# Supplementary Note: Side-Chain Swaps in an Antibody Fv Facing an HTH-like Domain

The surface covered by this binder is mostly helical. It combines the first helix of the target, the loop that leads into it, and the end of a second helix with the turn that follows. Small and nonpolar residues make up much of this patch, with acidic side chains standing around them. The target is an HTH-like domain-containing protein from Pseudomonadota, and the sequence shown may be one domain of it. The binder is an antibody Fv, a heavy-chain variable domain paired with a light-chain one.

No measured affinities stand behind what follows: structures and outcomes alike are computed.

Target sequence: MAITTTLASIGEALEKSPRNGYVAELHLQVIKHHNALQNVTGKEFCEGLGIGTSFGTEFAKMKKIAPRLIQAGLDVDKL

Starting binder, heavy-chain and light-chain variable domains: VH: EVQLVESGGGLVQPGGSLRLSCAASEFTIGKKVMSWVRQAPGKGLEWVSVILRGSITYYADSVKGRFTISRDNSKNTLYLQMNSLRAEDTGVYYCARFTKSGIGYWGQGTLVTVSS VL: DIQMTQSPSSLSASVGDRVTITCQASQDIYTNLNWYQQKPGKAPKLLIFDANKLHTGVPSRFSASGSGTDFTFTISSLQPEDIATYYCHQDNVLPQTFGQGTRLEIK

A model of the two together, with the target as the first chain:
Amino acid sequence: MAITTTLASIGEALEKSPRNGYVAELHLQVIKHHNALQNVTGKEFCEGLGIGTSFGTEFAKMKKIAPRLIQAGLDVDKL
Amino acid sequence: EVQLVESGGGLVQPGGSLRLSCAASEFTIGKKVMSWVRQAPGKGLEWVSVILRGSITYYADSVKGRFTISRDNSKNTLYLQMNSLRAEDTGVYYCARFTKSGIGYWGQGTLVTVSS
Amino acid sequence: DIQMTQSPSSLSASVGDRVTITCQASQDIYTNLNWYQQKPGKAPKLLIFDANKLHTGVPSRFSASGSGTDFTFTISSLQPEDIATYYCHQDNVLPQTFGQGTRLEIK
């Protein structure tokens, strides 16, 4: 579990996102990195990323849908 | 250009304390994954501690309970408080910033010597 | 903890030679392996990340490959400025660990 580089990557993507796209970018980043985040709890994710714990529910949801999106053809490397 | 400048190293007796500082420029330190990595004279690199984007910290077993990583966002500075120092803590201490690419930025290091 | 074992510990080669350094992890780290160059008296410098990706500004003579537990770092044509110690680094799990280093000298 590459939590340091994964959270650094997600943080960089959030910093570059437009203000009105922040939440969308957060969701996309969880989908992109879902494999690295498999054993990370929503609490650990939010605290490690420095965001409000209310995102823990969205974190869990995005991890759950990611495999099906990838099966359907989503290329996470293009996110 | 991004720079990390360490300070606060020096000679200290066993059991003593030092506080290392790392001043960051061209980025906001509180929003980054920051770390300390050390290198004993003539030896390899050893990870010491990391502070994540929030307040979550992790430590190597060899320093846990004795060292504390922290940052002051108003001063854009990372710290390593080192207590109960031992001879094996001697080395160059590097400030490091993690990116998606591992440790993408390193300071030039500050020497800590723990000797009677 | 994951032990990282580099081979060789040191080597000497001529300008223009192909140099190969290996790194073995004690357990699966997938592609979470980075390579650093450290010249005498200087801080380490990132060369390769995610097992095989060149960091920005790194010359194309540097390359790397591998996944799982076995990783390889290559300099295709050794240059005088490549005198350094090279380290592999796993960032798959905490505590993060480095290989013991490979000291490279020019004949």

Residues are numbered sequentially along each chain as shown, not by an antibody scheme.

In the starting model, the target contributes Met1 and Ala2 from the leading loop, residues between Ile3 and Glu15 from the first helix, and Glu47 to Gly50 from the second site. The heavy chain covers most of this. In its first CDR, Lys32 forms a salt bridge with target Glu15, and Val33 packs against Thr4 and Ala8. In its second CDR, Leu52 rests on Gly48, Ile56 on Glu47, and Arg53 reaches Gly11, Glu15, Gly48 and Leu49. In its third CDR, Phe98 packs on Thr4 and Lys100 on Ser9. The light chain holds the leading loop through its third CDR: Asn92 hydrogen-bonds to Met1 and Ala2, and Gln96 to Thr4.

Each round below applies one or two swaps to the current lead, the best design so far.

## 1. Heavy-chain Lys31Glu / light-chain Val93Ile

Assuming the binder acquires heavy-chain Lys31Glu / light-chain Val93Ile, the complex with the target is predicted to be less stable. The current lead remains the starting design.

Heavy-chain Lys31, in the first CDR, only grazes target Glu15. Glu31 puts a negative charge close to that same acid, and the likely repulsion is one plausible reason for the loss. In the third light-chain CDR, Val93 has a marginal contact with target Met1, which Ile93 does not keep. New contacts do appear in the second heavy-chain CDR, where Leu52 packs on Leu7, Ile56 on Glu44, and Gly54 forms a backbone-to-backbone hydrogen bond with Glu47. They do not rescue the design, and the two swaps cannot be judged separately.

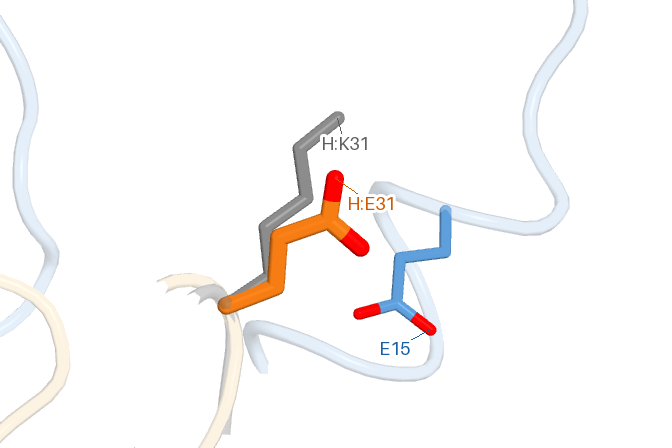
Close-up of heavy-chain Lys31Glu beside target Glu15, with the old side chain in gray, the new one in orange and the target residue in blue. Dashes in these pictures mark polar contacts in a single prediction; the text goes by what most predictions agree on, which may be fewer bonds.

## 2. Heavy-chain Arg53Gln

Now, when it comes to heavy-chain Arg53Gln, binding to the target gets better, according to the model. The swap is carried forward.

Arg53 sits in the second heavy-chain CDR. It forms a salt bridge with target Glu15, packs on Gly11 and Leu49, and hydrogen-bonds through its side chain to the backbone of Leu49. Gln53 gives up the salt bridge and the Gly11 contact. In return it packs on Leu7 as well as Leu49, and its side chain hydrogen-bonds to the backbone of Leu7. The backbone-to-backbone hydrogen bond with Gly48 survives the change. A neutral polar side chain may simply suit the surroundings of Leu7 better than a charged one, even at the price of an ion pair.

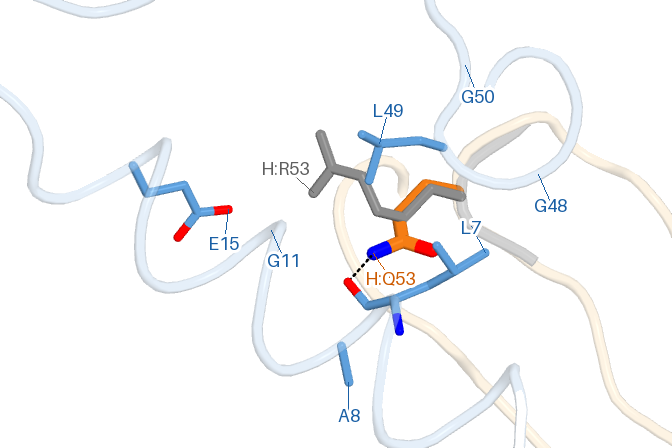
Close-up of heavy-chain Arg53Gln with target residues Leu7, Ala8, Gly11, Glu15, Gly48, Leu49 and Gly50.

## 3. Heavy-chain Ile56Pro / light-chain Asp50Glu

Per the model, heavy-chain Ile56Pro / light-chain Asp50Glu probably enhances recognition of the target. Both swaps join the current lead.

Heavy-chain residue 56 lies in the second CDR, over the target's second site. Ile56 packs on Glu47 alone, while Pro56 packs on both Glu47 and Gly48. A compact nonpolar side chain may settle well against this small stretch of surface. Light-chain residue 50, in the second CDR, has no steady contact with the target either before or after its swap, so the contacts give it no visible role. Elsewhere, heavy-chain Phe98 stops packing on Thr5. Because the swaps arrive together, the gain belongs to the pair.

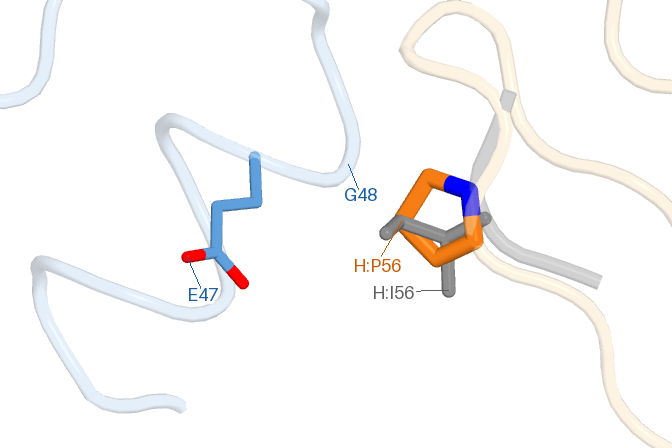
Close-up of heavy-chain Ile56Pro with target residues Glu47 and Gly48.

## 4. Heavy-chain Thr99Arg / light-chain Asn32Val

With heavy-chain Thr99Arg / light-chain Asn32Val, the predicted association of this binder with the target seems to deteriorate. Neither swap is kept.

Heavy-chain Thr99, in the third CDR, makes only marginal contact with target Thr5, Ala8 and Glu12. Arg99 packs on Glu12 and forms a salt bridge with it, which looks like a gain. On the light chain, Asn32 of the first CDR brushes Ala2, and Val32 loses even that. The neighboring Asn92 also drops its backbone-to-backbone hydrogen bonds with Met1 and Ala2. The weaker hold on the leading loop may outweigh the new ion pair, although the model does not show which swap is responsible.

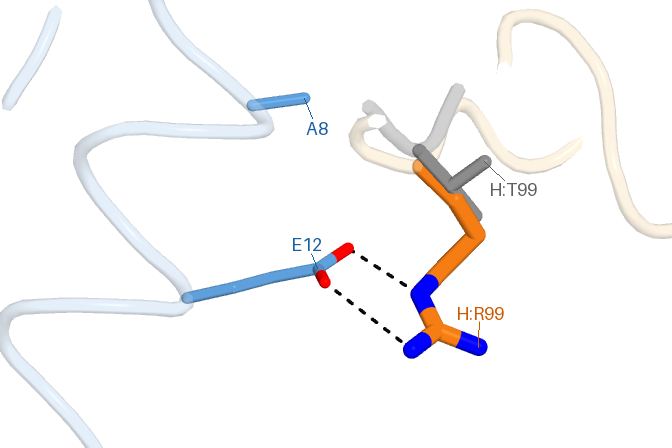
Close-up of heavy-chain Thr99Arg with target residues Ala8 and Glu12.

## 5. Heavy-chain Val33Ile / heavy-chain Ser101Ala

The model suggests that heavy-chain Val33Ile / heavy-chain Ser101Ala leaves affinity for the target lower than before. The current lead is unchanged.

Val33, in the first CDR, packs on target Thr4 and Ala8. The larger Ile33 keeps both contacts and adds Leu7. Ser101, in the third CDR, has no steady contact with the target, and neither does Ala101. Nearby, Lys100 gains packing on Glu12. On paper the interface has grown, so the contacts do not explain the decline.

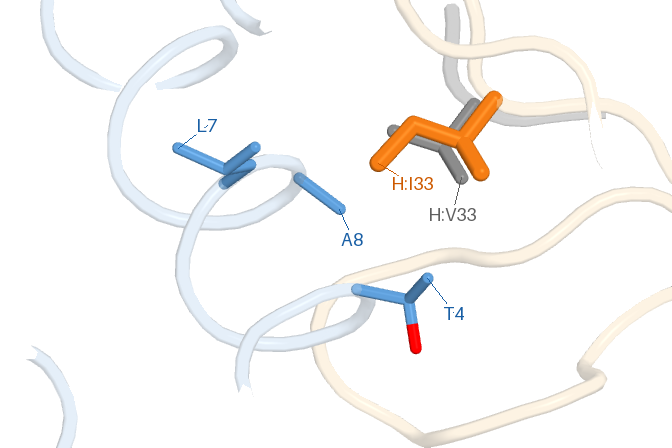
Close-up of heavy-chain Val33Ile with target residues Thr4, Leu7 and Ala8.

## 6. Heavy-chain Gln53His / light-chain Val93Gln

If heavy-chain Gln53His / light-chain Val93Gln goes ahead, the current lead is predicted to be the better binder of the target by a wide margin. Both swaps are dropped.

His53 returns to much of what Arg53 touched at the start: it packs on target Gly11 and Leu49, and its side chain hydrogen-bonds to Glu15 and to the backbone of Leu49. The backbone-to-backbone bond with Gly48 stays, but both the packing on Leu7 and the hydrogen bond to its backbone are gone. Light-chain Gln93 loses the faint contact that Val93 has with Met1. Heavy-chain Arg97 gains a salt bridge with Glu12, and light-chain Asp91 packs on Thr5. Losing Leu7 may matter more than these additions, though the paired swap leaves that open.

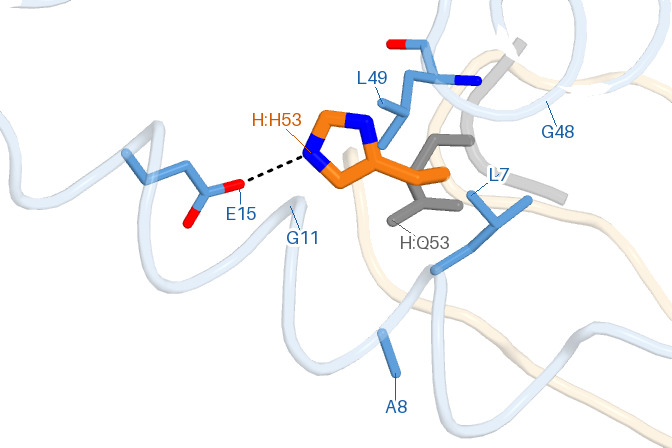
Close-up of heavy-chain Gln53His with target residues Leu7, Ala8, Gly11, Glu15, Gly48 and Leu49.

## 7. Light-chain Asn32Asp / light-chain Asp91Glu

Assuming the binder acquires light-chain Asn32Asp / light-chain Asp91Glu, the complex with the target is predicted to be more stable. Both swaps enter the current lead.

These residues face the start of the target, one from the first light-chain CDR and one from the third. Asn32 barely reaches Ala2, whereas Asp32 packs on it. Asp91 has only glancing contact with Met1, Ala2, Thr4 and Thr5. Glu91 packs on Ala2 and Thr5 and hydrogen-bonds to both threonines. The longer acidic side chain probably reaches these polar partners more easily. Asn92 loses its backbone-to-backbone bond with Ala2 but keeps the one with Met1. The improvement is shared by the two swaps.

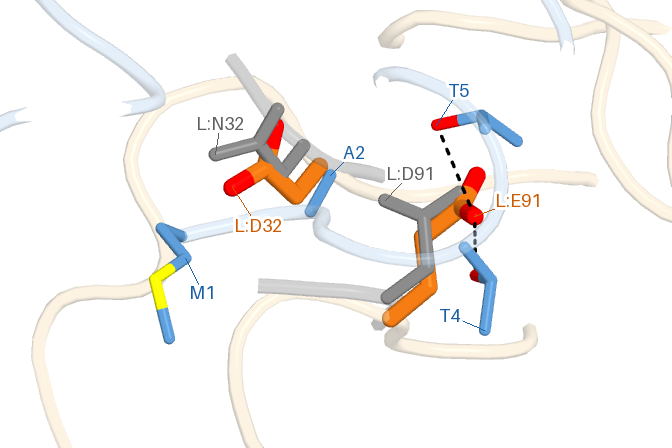
Close-up of light-chain Asn32Asp / Asp91Glu with target residues Met1, Ala2, Thr4 and Thr5.

## 8. Heavy-chain Gln53Leu / light-chain Glu91Ser

Now, when it comes to heavy-chain Gln53Leu / light-chain Glu91Ser, binding to the target gets worse in the prediction. The current lead stands.

Leu53 still packs on target Leu7 and Leu49, and it keeps the backbone-to-backbone bond with Gly48. What it cannot keep is the side-chain hydrogen bond to the backbone of Leu7. On the light chain, the short Ser91 only skims Ala2, Thr4 and Thr5, where Glu91 packs and hydrogen-bonds. Asp32 also loses its packing on Ala2, while Asn92 regains a backbone-to-backbone bond there. Each swap removes polar contacts, which may account for the loss, but its division between them is unknown.

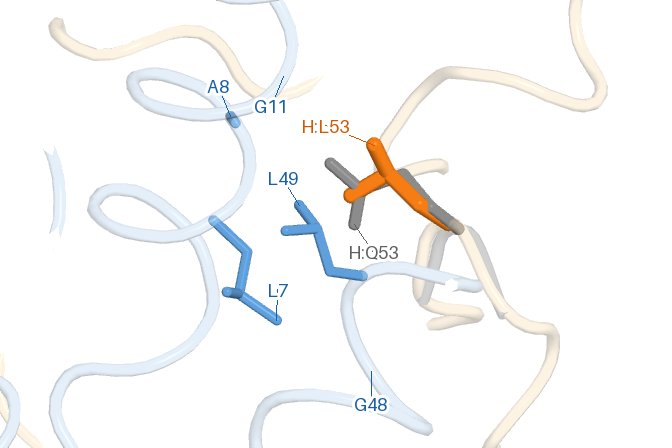
Close-up of heavy-chain Gln53Leu with target residues Leu7, Ala8, Gly11, Gly48 and Leu49.

## 9. Heavy-chain Lys32Asp

Per the model, heavy-chain Lys32Asp probably impairs recognition of the target. The swap is not adopted.

Lys32, in the first CDR, forms a salt bridge with target Glu15. Asp32 reverses the charge and makes no steady contact with the target. With a single swap, the result can be tied to this position: an acid facing an acid cannot replace the ion pair, and repulsion may add to the cost.

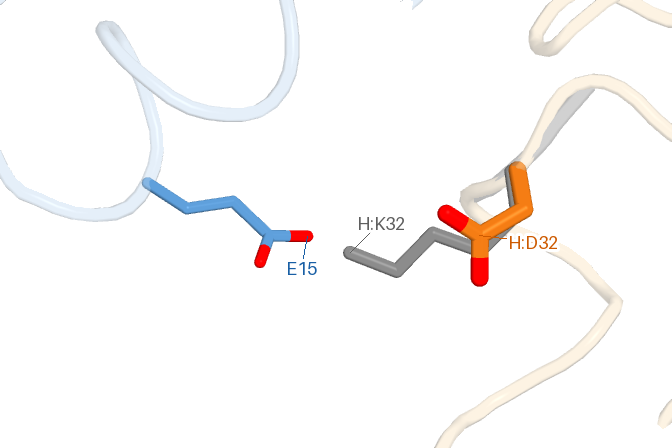
Close-up of heavy-chain Lys32Asp with target Glu15.

## 10. Heavy-chain Pro56Gly

With heavy-chain Pro56Gly, the association of this binder with the target seems to deteriorate, again as a prediction. Pro56 stays in the current lead.

Pro56 packs on target Glu47 and Gly48. Gly56, lacking a side chain, has no steady contact with the target. The surrounding loop partly compensates, with Leu52 packing on Leu7 and Ser55 forming a backbone-to-backbone hydrogen bond with Glu47. The lost nonpolar packing at position 56 is the likeliest reason for the decline.

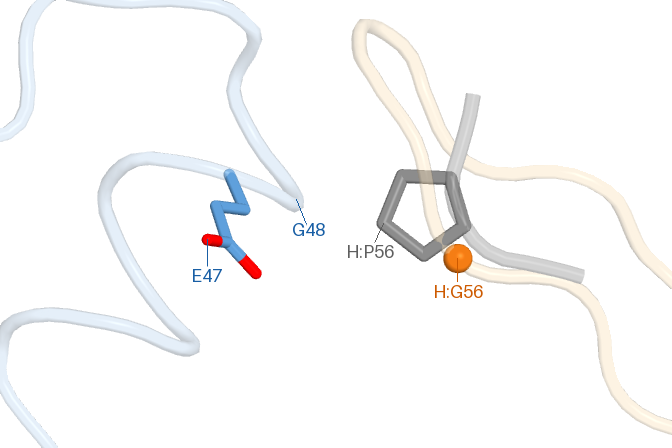
Close-up of heavy-chain Pro56Gly with target residues Glu47 and Gly48.

## 11. Heavy-chain Lys100Arg / light-chain Leu94Gln

The model suggests that heavy-chain Lys100Arg / light-chain Leu94Gln leaves affinity for the target about where it was. The current lead is retained without either swap.

Lys100, in the third heavy-chain CDR, packs on target Ser9, and so does Arg100. The positive charge is also preserved. In the third light-chain CDR, Leu94 has a slight contact with Ile3, and Gln94 has slight contacts with Ile3 and Thr4. So little changes at the interface that an even result is unsurprising.

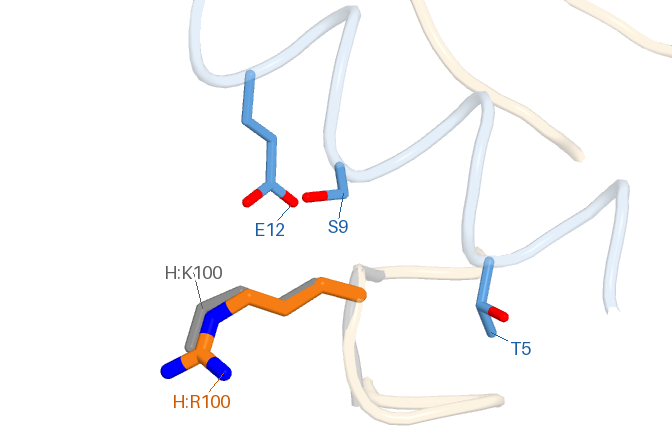
Close-up of heavy-chain Lys100Arg with target residues Thr5, Ser9 and Glu12.

## 12. Heavy-chain Lys31Leu / heavy-chain Val50His

If heavy-chain Lys31Leu / heavy-chain Val50His goes ahead, the current lead is predicted to be roughly matched as a binder of the target. It keeps its place, and the swaps are left out.

Lys31 only grazes target Glu15, while Leu31 packs on it. Val50, in the second CDR, likewise goes from a faint touch on Thr4 to proper packing as His50. Leu52 adds a contact with Leu7. These gains bring no predicted benefit, and the contacts do not say why. The pair does suggest that a positive charge at position 31 is dispensable, unless His50 is hiding a cost.

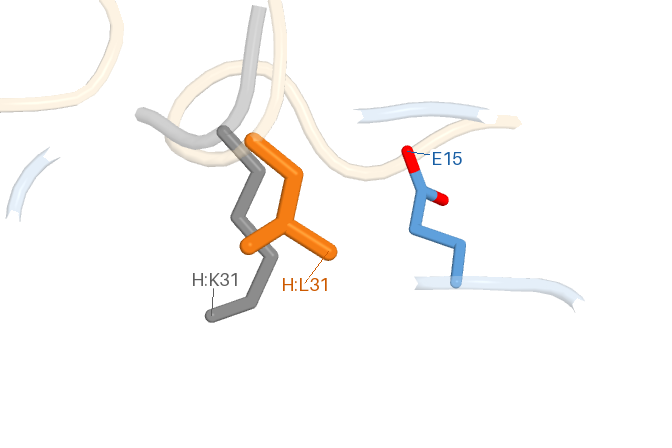
Close-up of heavy-chain Lys31Leu with target Glu15.

## 13. Light-chain Asp32Glu / light-chain Glu91Asp

Assuming the binder acquires light-chain Asp32Glu / light-chain Glu91Asp, the complex with the target is predicted to be less stable. The current lead remains as it is.

Glu32 packs on target Ala2 just as Asp32 does. The visible change is at residue 91, where Asp91 falls back to glancing contact with Met1, Ala2, Ile3, Thr4 and Thr5, and the hydrogen bonds to the two threonines vanish. Both side chains are acidic, so length rather than charge is the probable difference there. A contribution from position 32 cannot be excluded.

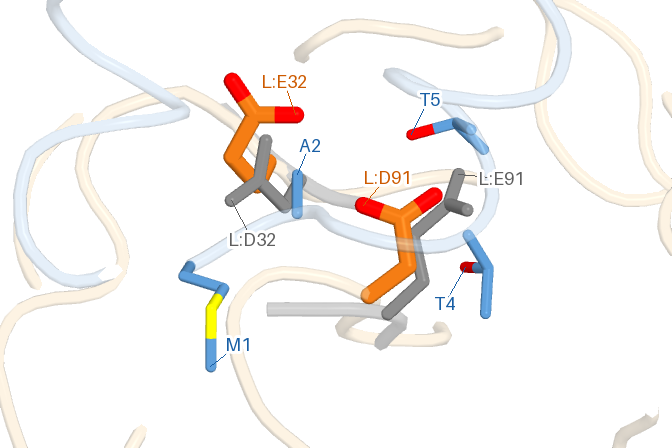
Close-up of light-chain Asp32Glu / Glu91Asp with target residues Met1, Ala2, Thr4 and Thr5.

## 14. Heavy-chain Lys31Arg / heavy-chain Gly54Gln

Now, when it comes to heavy-chain Lys31Arg / heavy-chain Gly54Gln, predicted binding to the target gets much worse. Both swaps are rejected.

Arg31 forms a salt bridge with target Glu15, something Lys31 does not manage. In the second CDR, Gly54 has a backbone-to-backbone hydrogen bond with Gly48. Gln54 loses it and packs on Gly50 instead. The disturbance extends further, as Gln53 no longer packs on Leu7 and light-chain Glu91 loses its hydrogen bond to Thr5. The bulk of a side chain where glycine had none may be what upsets this close contact, but the swaps are not tested apart.

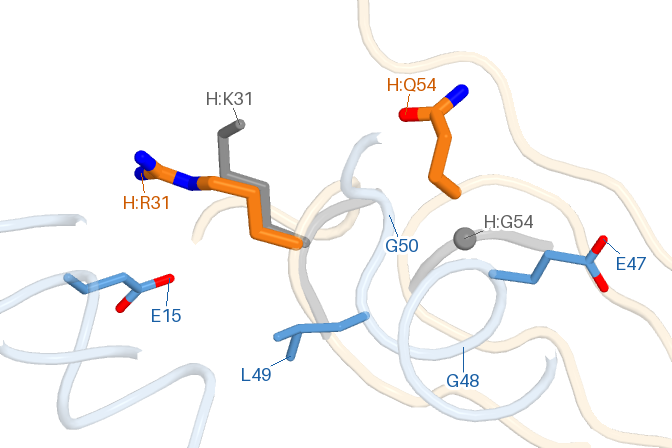
Close-up of heavy-chain Lys31Arg / Gly54Gln with target residues Glu15, Glu47, Gly48, Leu49 and Gly50.

## 15. Light-chain Glu91Lys

Per the model, light-chain Glu91Lys probably leaves recognition of the target more or less intact. The current lead keeps Glu91.

Lys91 hydrogen-bonds to target Thr5 and packs on it. It gives up the hydrogen bond to Thr4 and the packing on Ala2, and Asp32 also stops packing on Ala2. Even so, the predicted outcome barely moves. The sign of the charge therefore seems less important here than a long side chain with a polar end, which can still engage a threonine.

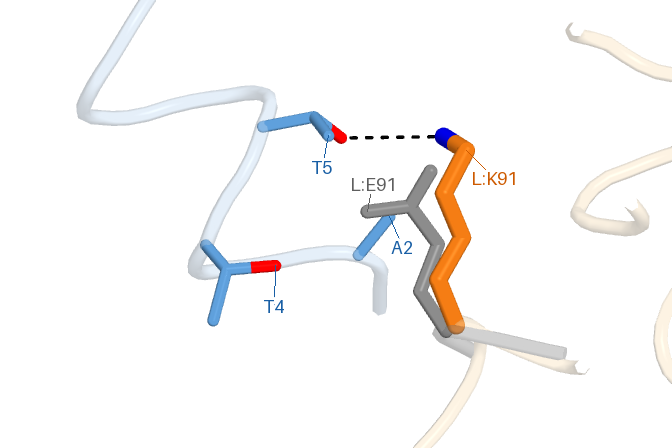
Close-up of light-chain Glu91Lys with target residues Ala2, Thr4 and Thr5.

## 16. Heavy-chain Lys32Tyr

With heavy-chain Lys32Tyr, the association of this binder with the target seems to deteriorate in the model. Lys32 is kept.

Tyr32 does not abandon target Glu15; it forms a hydrogen bond with it. The salt bridge made by Lys32, however, is gone. A neutral aromatic side chain can meet the acid but cannot balance its charge, which probably explains the poorer result.

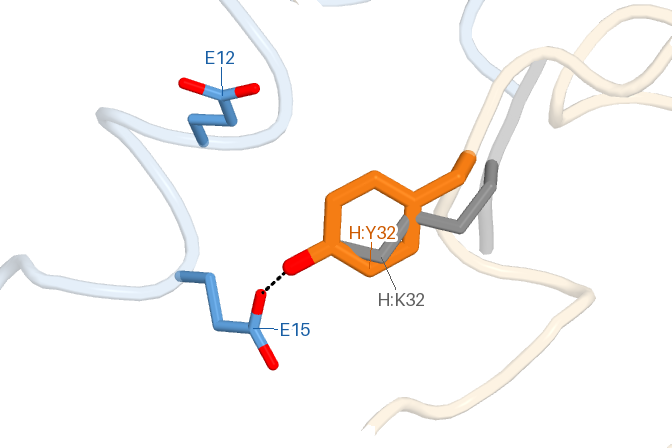
Close-up of heavy-chain Lys32Tyr with target residues Glu12 and Glu15.

## 17. Heavy-chain Val33Glu

The model suggests that heavy-chain Val33Glu leaves affinity for the target far lower than before. The current lead is unchanged.

In the current lead, Val33 packs on target Thr4, Leu7 and Ala8. Glu33 still packs on Leu7 and Ala8 but loses Thr4, and neighboring Gln53 gives up its packing on Leu7. A charged side chain is poorly suited to a largely nonpolar contact, and that mismatch is the likely source of the large loss.

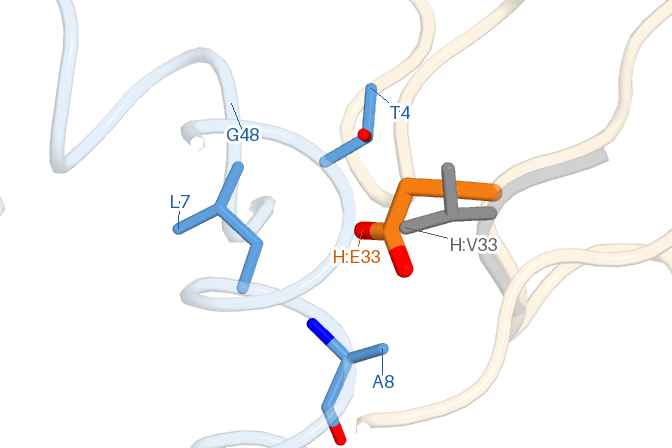
Close-up of heavy-chain Val33Glu with target residues Thr4, Leu7, Ala8 and Gly48.

## 18. Heavy-chain Val33Gln / light-chain Asn92Ser

If heavy-chain Val33Gln / light-chain Asn92Ser goes ahead, the current lead is predicted to be by far the better binder of the target. Neither swap is taken up.

Gln33 packs on target Thr4 and its side chain hydrogen-bonds to the backbone there, but the packing on Leu7 and Ala8 is lost. On the light chain, Ser92 only brushes Met1 and Ala2, without the backbone-to-backbone bond that Asn92 has with Met1. Other contacts fall away too: Gln53 from Leu7, Asp32 from Ala2, and Glu91 from its hydrogen bond to Thr4. Putting a polar side chain against Leu7 and Ala8 may be part of the problem, but the light-chain swap could matter as well.

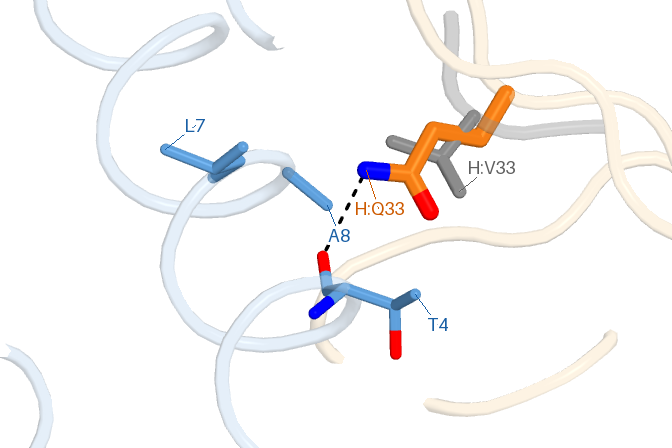
Close-up of heavy-chain Val33Gln with target residues Thr4, Leu7 and Ala8.

## The best design

The best design overall is the one reached in round 7. It differs from the start by heavy-chain Arg53Gln / Ile56Pro and light-chain Asn32Asp / Asp50Glu / Asp91Glu, and it is predicted to bind far better than the starting binder.

Final binder, heavy-chain and light-chain variable domains: VH: EVQLVESGGGLVQPGGSLRLSCAASEFTIGKKVMSWVRQAPGKGLEWVSVILQGSPTYYADSVKGRFTISRDNSKNTLYLQMNSLRAEDTGVYYCARFTKSGIGYWGQGTLVTVSS VL: DIQMTQSPSSLSASVGDRVTITCQASQDIYTDLNWYQQKPGKAPKLLIFEANKLHTGVPSRFSASGSGTDFTFTISSLQPEDIATYYCHQENVLPQTFGQGTRLEIK

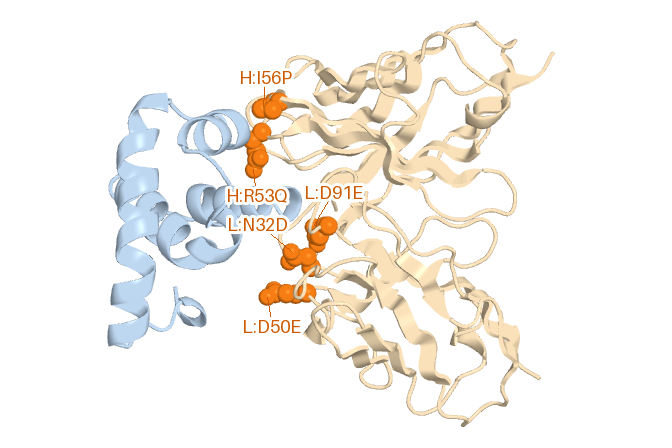
The whole final complex, with the target in pale blue, the binder in pale orange and the side chains that differ from the start as orange spheres.

## What this target wants from a binder

The predictions favor a positive charge opposite target Glu15, supplied by heavy-chain Lys32. Neither an acid nor a tyrosine replaces it. Next to it, position 33 favors valine: glutamate alone is strongly disfavored, while isoleucine and glutamine also do worse, each alongside another swap.

At heavy-chain position 53, the predictions favor glutamine, which packs on target Leu7 and hydrogen-bonds to its backbone. Arginine is less favorable in a direct comparison. Histidine and leucine also fall short, though in paired swaps. Position 56 favors proline over glycine for packing on Glu47 and Gly48; its advantage over isoleucine is less certain, because light-chain residue 50 changes in the same round. Glycine at position 54 is best left alone, on the evidence of one paired swap.

On the light chain, position 91 favors a long side chain with a polar end, able to reach Thr5 and preferably Thr4. Glutamate and lysine come out about even, while aspartate and serine look too short, again with other swaps present. Asp32 and Asn92 appear to support the hold on the leading loop, but neither is tested alone.

What to avoid is clearest where single swaps speak: negative charge at heavy-chain positions 32 and 33, and an empty space at position 56. More contacts do not guarantee a better prediction, since several rounds add packing or a salt bridge and gain nothing.